Substitutions in an antibody Fv modelled against an XRE family transcriptional regulator

The target, an XRE family transcriptional regulator, whose residues carry no prefix: MKFATWLRRKRESLSYTQAFVAKNLGVTRQAIVRWENANTRPNYEMLLRLLDFYGCSNDEILEFLNTIRI

The starting Fv, with heavy (H:) and light (L:) chains each numbered sequentially: VH: EVQLVESGGGLVQPGGSLRLSCAASGFTSRNLDMHWVRQAPGKGLEWVAYIFGRVGIISYADSVKGRFTISADTSKNTAYLQMNSLRAEDTAVYYCAREDPSLDNGFAYWGQGTLVTVSS VL: DIQMTQSPSSLSASVGDRVTITCRASQSVDDLLAWYQQKPGKAPKLLIYSASTLQSGVPSRFSGSRSGTDFTLTISSLQPEDFATYYCQQHDRISTTFGQGTKVEIK

A model of the two together, with the target as the first chain:
Amino acid sequence: MKFATWLRRKRESLSYTQAFVAKNLGVTRQAIVRWENANTRPNYEMLLRLLDFYGCSNDEILEFLNTIRI
Amino acid sequence: EVQLVESGGGLVQPGGSLRLSCAASGFTSRNLDMHWVRQAPGKGLEWVAYIFGRVGIISYADSVKGRFTISADTSKNTAYLQMNSLRAEDTAVYYCAREDPSLDNGFAYWGQGTLVTVSS
Amino acid sequence: DIQMTQSPSSLSASVGDRVTITCRASQSVDDLLAWYQQKPGKAPKLLIYSASTLQSGVPSRFSGSRSGTDFTLTISSLQPEDFATYYCQQHDRISTTFGQGTKVEIK
Repeated sequence: MKFATWLRRKRESLSYTQAFVAKNLGVTRQAIVRWENANTRPNYEMLLRLLDFYGCSNDEILEFLNTIRI
Repeated sequence: EVQLVESGGGLVQPGGSLRLSCAASGFTSRNLDMHWVRQAPGKGLEWVAYIFGRVGIISYADSVKGRFTISADTSKNTAYLQMNSLRAEDTAVYYCAREDPSLDNGFAYWGQGTLVTVSS
Repeated sequence: DIQMTQSPSSLSASVGDRVTITCRASQSVDDLLAWYQQKPGKAPKLLIYSASTLQSGVPSRFSGSRSGTDFTLTISSLQPEDFATYYCQQHDRISTTFGQGTKVEIK
């Protein structure tokens, strides 16, 4: 899915492991795995925390939303 | 070259305060994630605190919660540990330590340690 | 919090001996367990992370394994430089925890 692919690419662009992201957000590594494999989706509150953790600019957030809108 | 250097240790009376610094060099400076770990003389390792400085994620061990404050200045690549209301049991060598976020490899990087002695 | 129960607390061994140190987590930490070596007056040195991955520059006589929440550090043939204190650490959580340590001494 485009949502899942975008999250994975962003994490990889920062050279973060799934485990590093998970422990900083207080979730399991498997939660990150399931989001990036399109098995589940984070709720909107968790998504906001994730985008903040990745340091996404307003332009990147708009790019993300436009990618998944359709 | 990757390096962590602690400073600010010394002798202090119970109830006193000290501020420790951990200067990082040779790392990518886009975020400053740092742990403090302490070791009382002849004792084991005890995790103390963590900061992820870019977004202010902070965690403390129960033994120091409310007395210690971790902070970071990402422009100086430096983390700080403000220690207040110090007790004799806080006497330890204090290390800063860091993992590699790209490897998730535990604490691959350690400083040399700085000694804090709390005694009358 | 996750408790790490390390055993034995100390052992005596001779050069060439096979040494085994164990660490049990009070709950699942996945495979996110690290082993450290510490010599007096020095900072700990990472040996193994993610239960079984050898850190760069660490001799191959060190190995790690996992069975559920039980973890083992093995030194296949003890060398003079291996007399030290060893710690396990779960690195699954930000509030990381260490075992109490195992001192390996000369017999």

All structures and outcomes here were computational predictions, and none was measured.

Trial 1. Think of H:S102A with L:R93W as a large downgrade to predicted binding. H:S102, in CDR-H3, had rested against S15 in a target loop, their backbones hydrogen bonded, while L:R93, in CDR-L3, had no stable contact. The variant could not be placed reliably on the target. Alanine can still make backbone bonds, so the lost hydroxyl or the bulky tryptophan may have been responsible. The starting design remained the incumbent, the best so far.

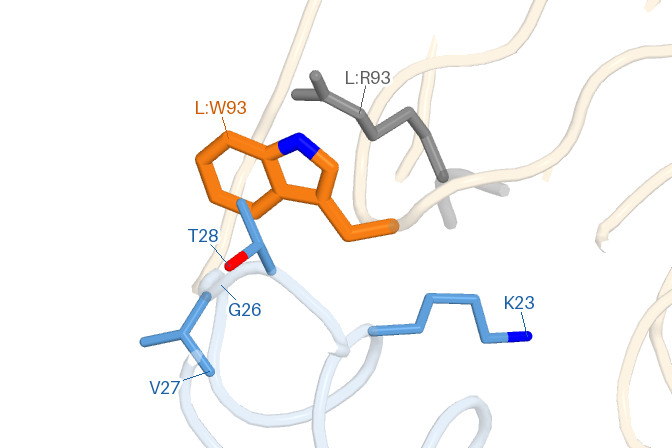
L:R93W near target K23, G26, V27 and T28, with the old side chain gray, the new one orange and target residues blue. In every panel, a dashed line is a polar contact in that particular model; only those that persist from model to model count as bonds in the text.

Trial 2. Note: L:H91Y with L:D92Y was expected to strengthen the complex. In CDR-L3, L:Y91 kept the backbone hydrogen bond that histidine had made to K23, on a target helix. L:Y92 grazed K23, as aspartate had, and also brushed T28. Elsewhere, H:D104 gained a hydrogen bond to T17. With so little local change, the tyrosines may have helped by settling the neighbouring loops. Both were carried into the new incumbent.

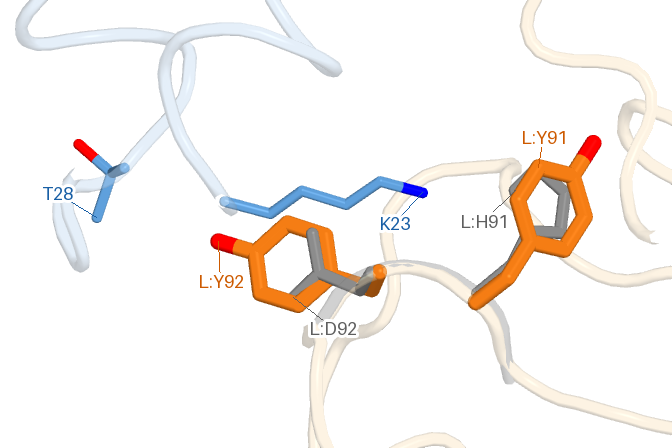
L:H91Y and L:D92Y with target K23 and T28.

Trial 3. With H:Y50L, L:D30S and L:Y92M, predicted binding weakened sharply. H:Y50, in CDR-H2, had packed against and hydrogen bonded to N24, and L:D30, in CDR-L1, had formed a salt bridge with R29. L:Y92 had made only glancing contacts. Leucine has no hydroxyl and serine no charge, so either loss could explain why no dependable binding mode emerged. The incumbent stood.

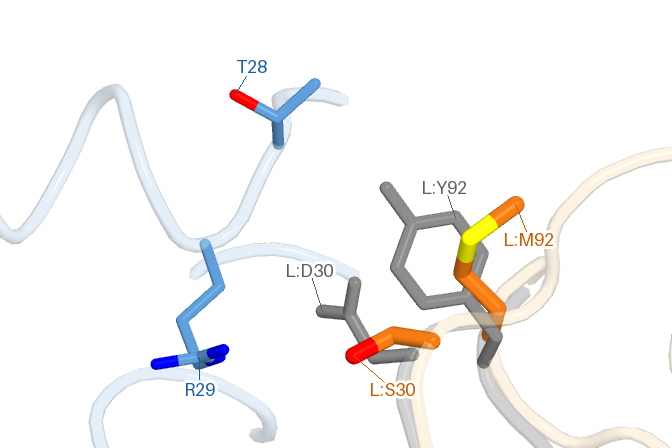
L:Y92M and L:D30S overlaid on the incumbent's pose, with target T28 and R29.

Trial 4. H:Y50W with H:P101S: a much worse binder in the prediction. H:P101, in CDR-H3, had lain against the rings of Y16 and F20 while its backbone bonded to that of T17. Serine offers less nonpolar surface and a more flexible backbone, and tryptophan may not have matched the reach of the H:Y50 hydroxyl to N24. The variant's position on the target was uncertain, and neither substitution was kept.

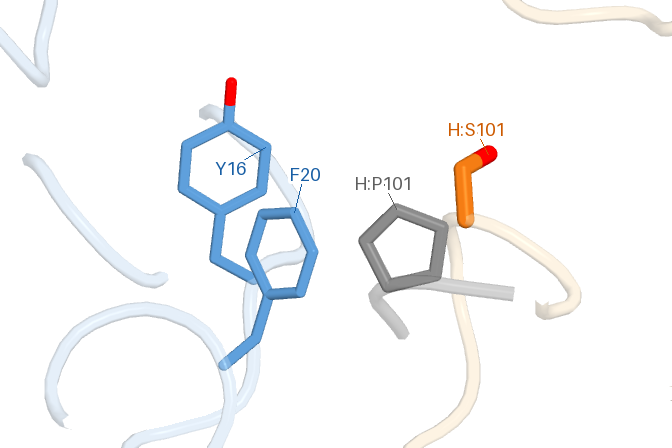
H:P101S overlaid on the incumbent's pose, with target Y16 and F20.

Trial 5. Think of H:D33K with H:Y50H as a steep downgrade in modelled binding. H:D33, in CDR-H1, had packed against F20. Lysine reversed its charge near a helix that already carried the positive K23, and histidine shortened the side chain facing N24. Either could have disturbed the fit, but no trustworthy complex was available to inspect. The incumbent was retained.

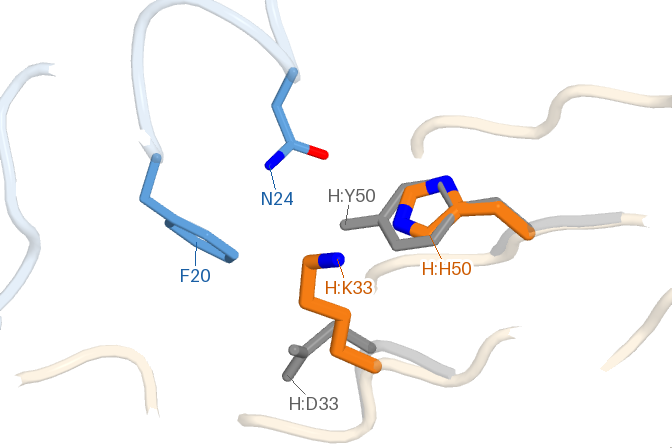
H:D33K and H:Y50H overlaid on the incumbent's pose, with target F20 and N24.

Trial 6. Note: H:Y50R, H:P101K and H:S102T together were expected to weaken the complex greatly. Long, positive side chains replaced the rings that had met N24, Y16 and F20, and threonine added a branch beside S15. Burying charge against aromatic residues can be costly, although the three effects could not be separated. The model found no convincing arrangement, and the variant was dropped.

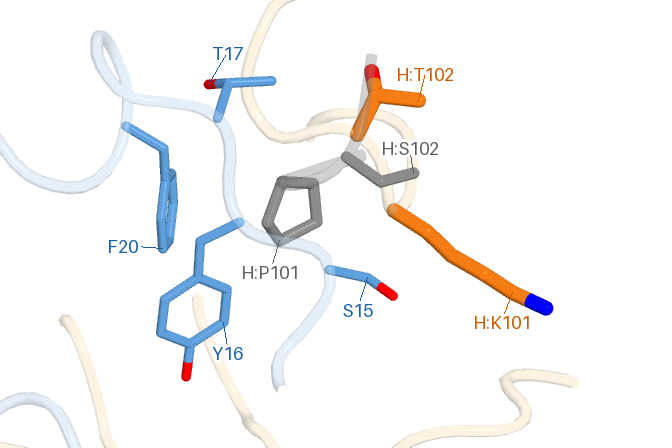
H:P101K and H:S102T overlaid on the incumbent's pose, with target S15, Y16, T17 and F20.

Trial 7. With H:P101I and L:Y92W, computed binding fell a long way. H:I101 still packed against Y16 and F20 but lacked proline's backbone bond to T17, and both H:D33 and H:E99 lost contact with F20. L:W92 still grazed K23 but no longer T28. This suggested that proline supplied a loop shape as well as a nonpolar surface, though the tryptophan may have shared the cost. The incumbent stayed.

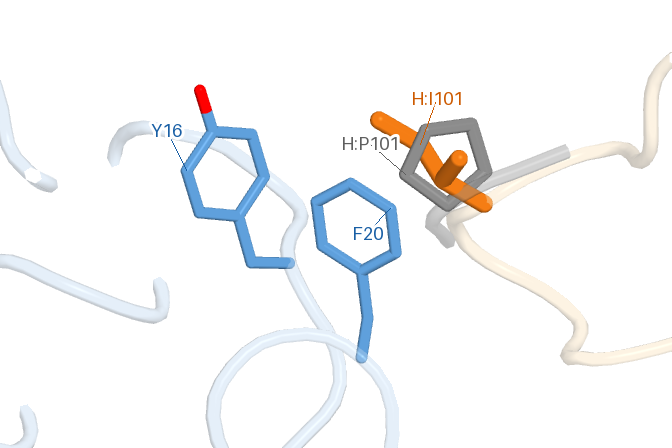
H:P101I with target Y16 and F20.

Trial 8. L:Y91Q with L:I94Y: essentially no change in predicted binding. In CDR-L3, L:Y94 kept isoleucine's packing on K23 and N24 and added a hydrogen bond to the N24 backbone, while L:Q91 lost the backbone bond to K23. Elsewhere, H:R54 gained contact with G55, H:V55 with D52, and the H:L103 backbone bonded to T17. However, H:D104 let go of T17 and H:D33 of F20. Gains and losses apparently cancelled, and the incumbent was kept.

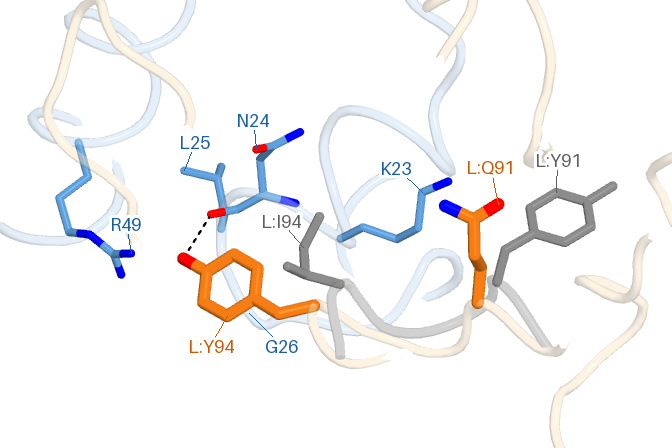
L:I94Y and L:Y91Q with target K23, N24, L25, G26 and R49.

Trial 9. Think of H:Y50D with H:I57R as a major downgrade to expected binding. These CDR-H2 positions had both packed against N24, with H:I57 also covering F53 on another helix. Two charged side chains were probably a poor substitute for that largely nonpolar surface, and aspartate is far shorter than tyrosine. No reliable docking resulted, so the incumbent stood.

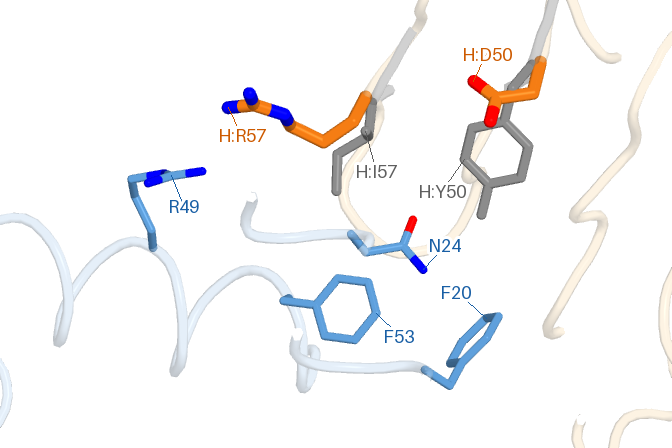
H:I57R and H:Y50D overlaid on the incumbent's pose, with target F20, N24, R49 and F53.

Trial 10. Note: H:S29I with H:L103R was expected to strengthen the complex. Position H:29, in CDR-H1, had no stable target contact with either side chain. H:R103, in CDR-H3, only brushed T17, as leucine had, and H:E99 lost its packing on F20. The contacts did not explain the gain. Both substitutions were carried into the new incumbent.

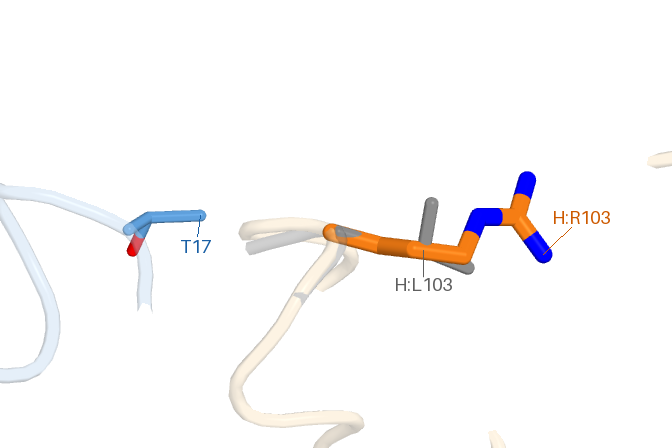
H:L103R with target T17.

Trial 11. With H:F52S and H:R103K, modelled binding weakened. H:F52, in CDR-H2, had packed against F20 and F53, whereas serine merely grazed N24 and F53. H:R54 also lost its hydrogen bond to the F53 backbone. H:K103 kept arginine's charge and light touch on T17, so removing a ring from the aromatic cluster seemed the likelier cause. Neither was adopted.

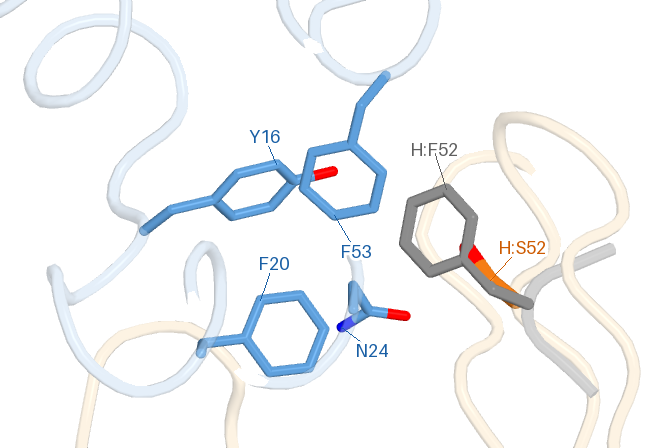
H:F52S with target Y16, F20, N24 and F53.

Trial 12. H:R54H with L:R93Q: a worse binder by prediction. In the incumbent, H:R54 reached from CDR-H2 to hydrogen bond with the backbone of D52 and F53, while the shorter histidine held no lasting contact. L:Q93 grazed K23 just as arginine had. Arginine's length and hydrogen bond donors suit exposed backbone carbonyls, so the heavy-chain change probably mattered more. The incumbent remained.

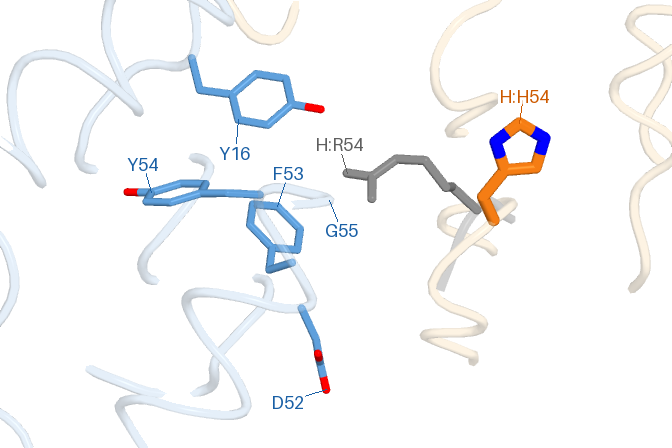
H:R54H with target Y16, D52, F53, Y54 and G55.

Trial 13. Think of H:D104I with L:Y92D as a downgrade to predicted binding. H:I104, in CDR-H3, still packed against T17 but could not replace aspartate's hydrogen bond. L:D92 restored the starting residue, brushing K23 but no longer T28. A threonine hydroxyl generally prefers a polar partner, though partly undoing trial 2 may also have contributed. Both were discarded.

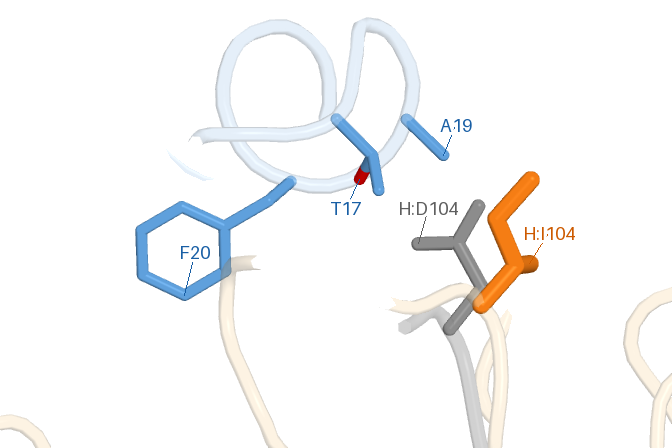
H:D104I with target T17, A19 and F20.

Trial 14. Note: H:G53A with L:S95P was expected to weaken the complex severely. Neither position, in CDR-H2 and CDR-L3 respectively, held a stable target contact before or after. Yet H:Y50 and L:I94 both lost their packing on N24, and H:N31 lost a hydrogen bond to Y16. Removing glycine and adding proline both restrict the backbone, so altered loop shapes were a plausible cause. The incumbent was unchanged.

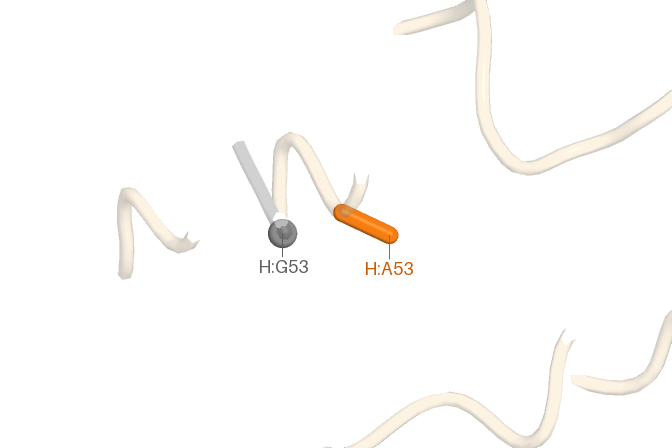
H:G53A, with no target residue close enough to be drawn.

Trial 15. With H:L32F, H:D33V and H:G53A, predicted binding improved. H:V33 packed against F20 as aspartate had, but without placing a charge by the ring, which may have helped. Positions H:32 and H:53 still had no stable target contact. H:F52 gained packing on Y16, while the H:N31 bond to Y16, the H:R54 bond to the F53 backbone and the H:Y50 packing on N24 were lost. All three entered the new incumbent, none with separate credit. Since H:G53A was tolerated here, L:S95P became the stronger suspect for trial 14.

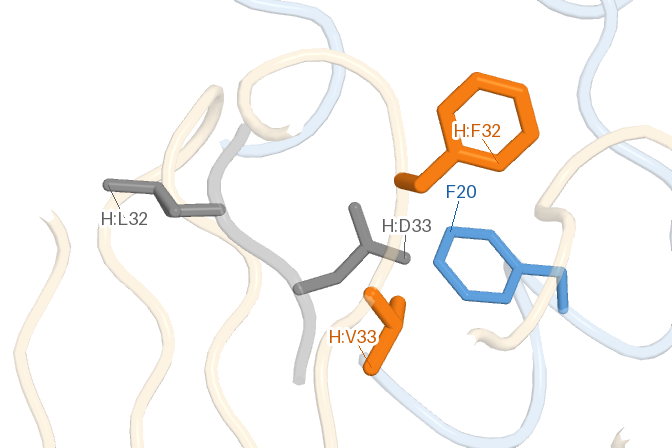
H:D33V and H:L32F with target F20.

Trial 16. L:Y91Q with L:Y92I: about the same computed binding. L:Q91 kept the backbone hydrogen bond to K23, and L:I92 grazed K23 but not T28. L:D30 lost its salt bridge with R29 at no evident net cost. Neither tyrosine ring seemed essential in this background, but the variant offered no gain and the incumbent stayed.

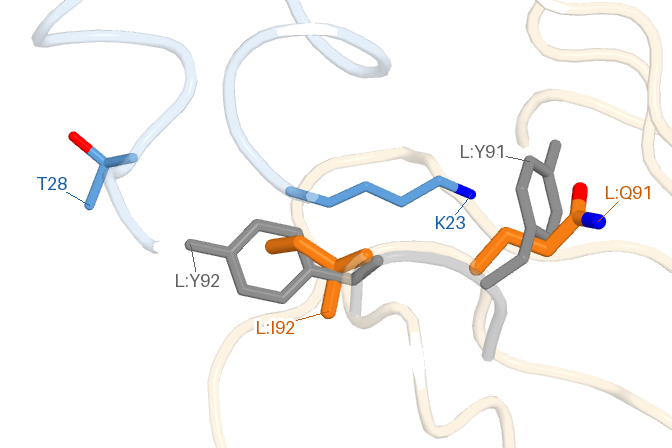
L:Y91Q and L:Y92I with target K23 and T28.

Trial 17. Think of H:P101F, L:Y91T and L:S95A together as a large downgrade to modelled binding. H:F101 kept proline's packing on Y16 and F20 and its backbone bond to T17, and added contact with S15. L:T91 still bonded to K23 through its backbone, and position L:95 remained without stable contact. The contacts did not account for the drop, although strain from replacing proline was one possibility. The incumbent was retained.

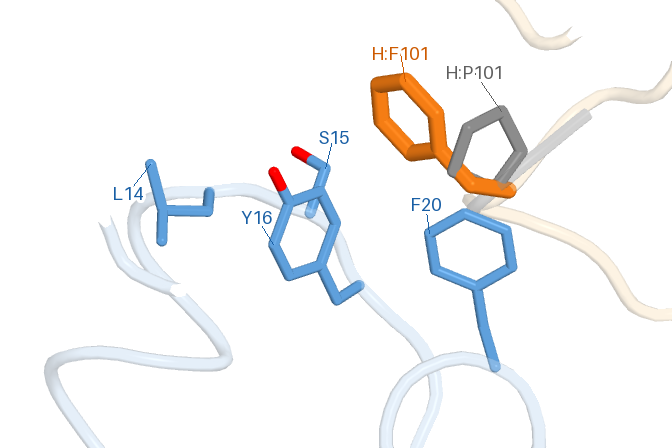
H:P101F with target L14, S15, Y16 and F20.

The best design overall came from trial 15 and was predicted to bind far better than the start, with a confidently modelled interface. It carried H:S29I, H:L32F, H:D33V, H:G53A, H:L103R, L:H91Y and L:D92Y.

Its sequence was: VH: EVQLVESGGGLVQPGGSLRLSCAASGFTIRNFVMHWVRQAPGKGLEWVAYIFARVGIISYADSVKGRFTISADTSKNTAYLQMNSLRAEDTAVYYCAREDPSRDNGFAYWGQGTLVTVSS VL: DIQMTQSPSSLSASVGDRVTITCRASQSVDDLLAWYQQKPGKAPKLLIYSASTLQSGVPSRFSGSRSGTDFTLTISSLQPEDFATYYCQQYYRISTTFGQGTKVEIK

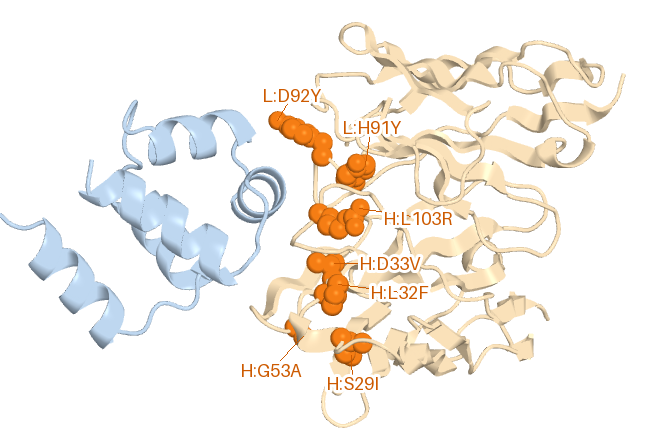
The whole final complex, with the target pale blue, the binder pale orange and side chains that differ from the start as orange spheres.

For this target, the predictions favored nonpolar cover over the aromatic patch of Y16, F20 and F53. That meant an aromatic ring at H:52, proline at H:101, and aliphatic side chains at H:33, H:55 and H:57. CDR-H3 also held the S15 to T17 loop through backbone hydrogen bonds from H:P101 and H:S102.

Around that patch they favored well-placed polar partners: H:Y50 for N24, H:D104 for T17, the negative H:E99 for K23, and a long donor in H:R54, which ended up bonded to Y16. The light chain added L:I94 against K23 and N24, L:L32 against A19, and a backbone bond from L:91 to K23. Positions L:91, L:92 and L:94 tolerated some variety, and the salt bridge from L:D30 to R29 appeared dispensable in one variant.

The predictions disfavored every variant that replaced H:Y50, H:P101, H:S102 or L:S95. They also went against shrinking H:F52 or H:R54, making H:D104 nonpolar, and placing positive charge at H:33 or H:57. Because substitutions always came in groups, these preferences were inferences, best supported at H:50 and H:101, where varied replacements all accompanied large predicted losses.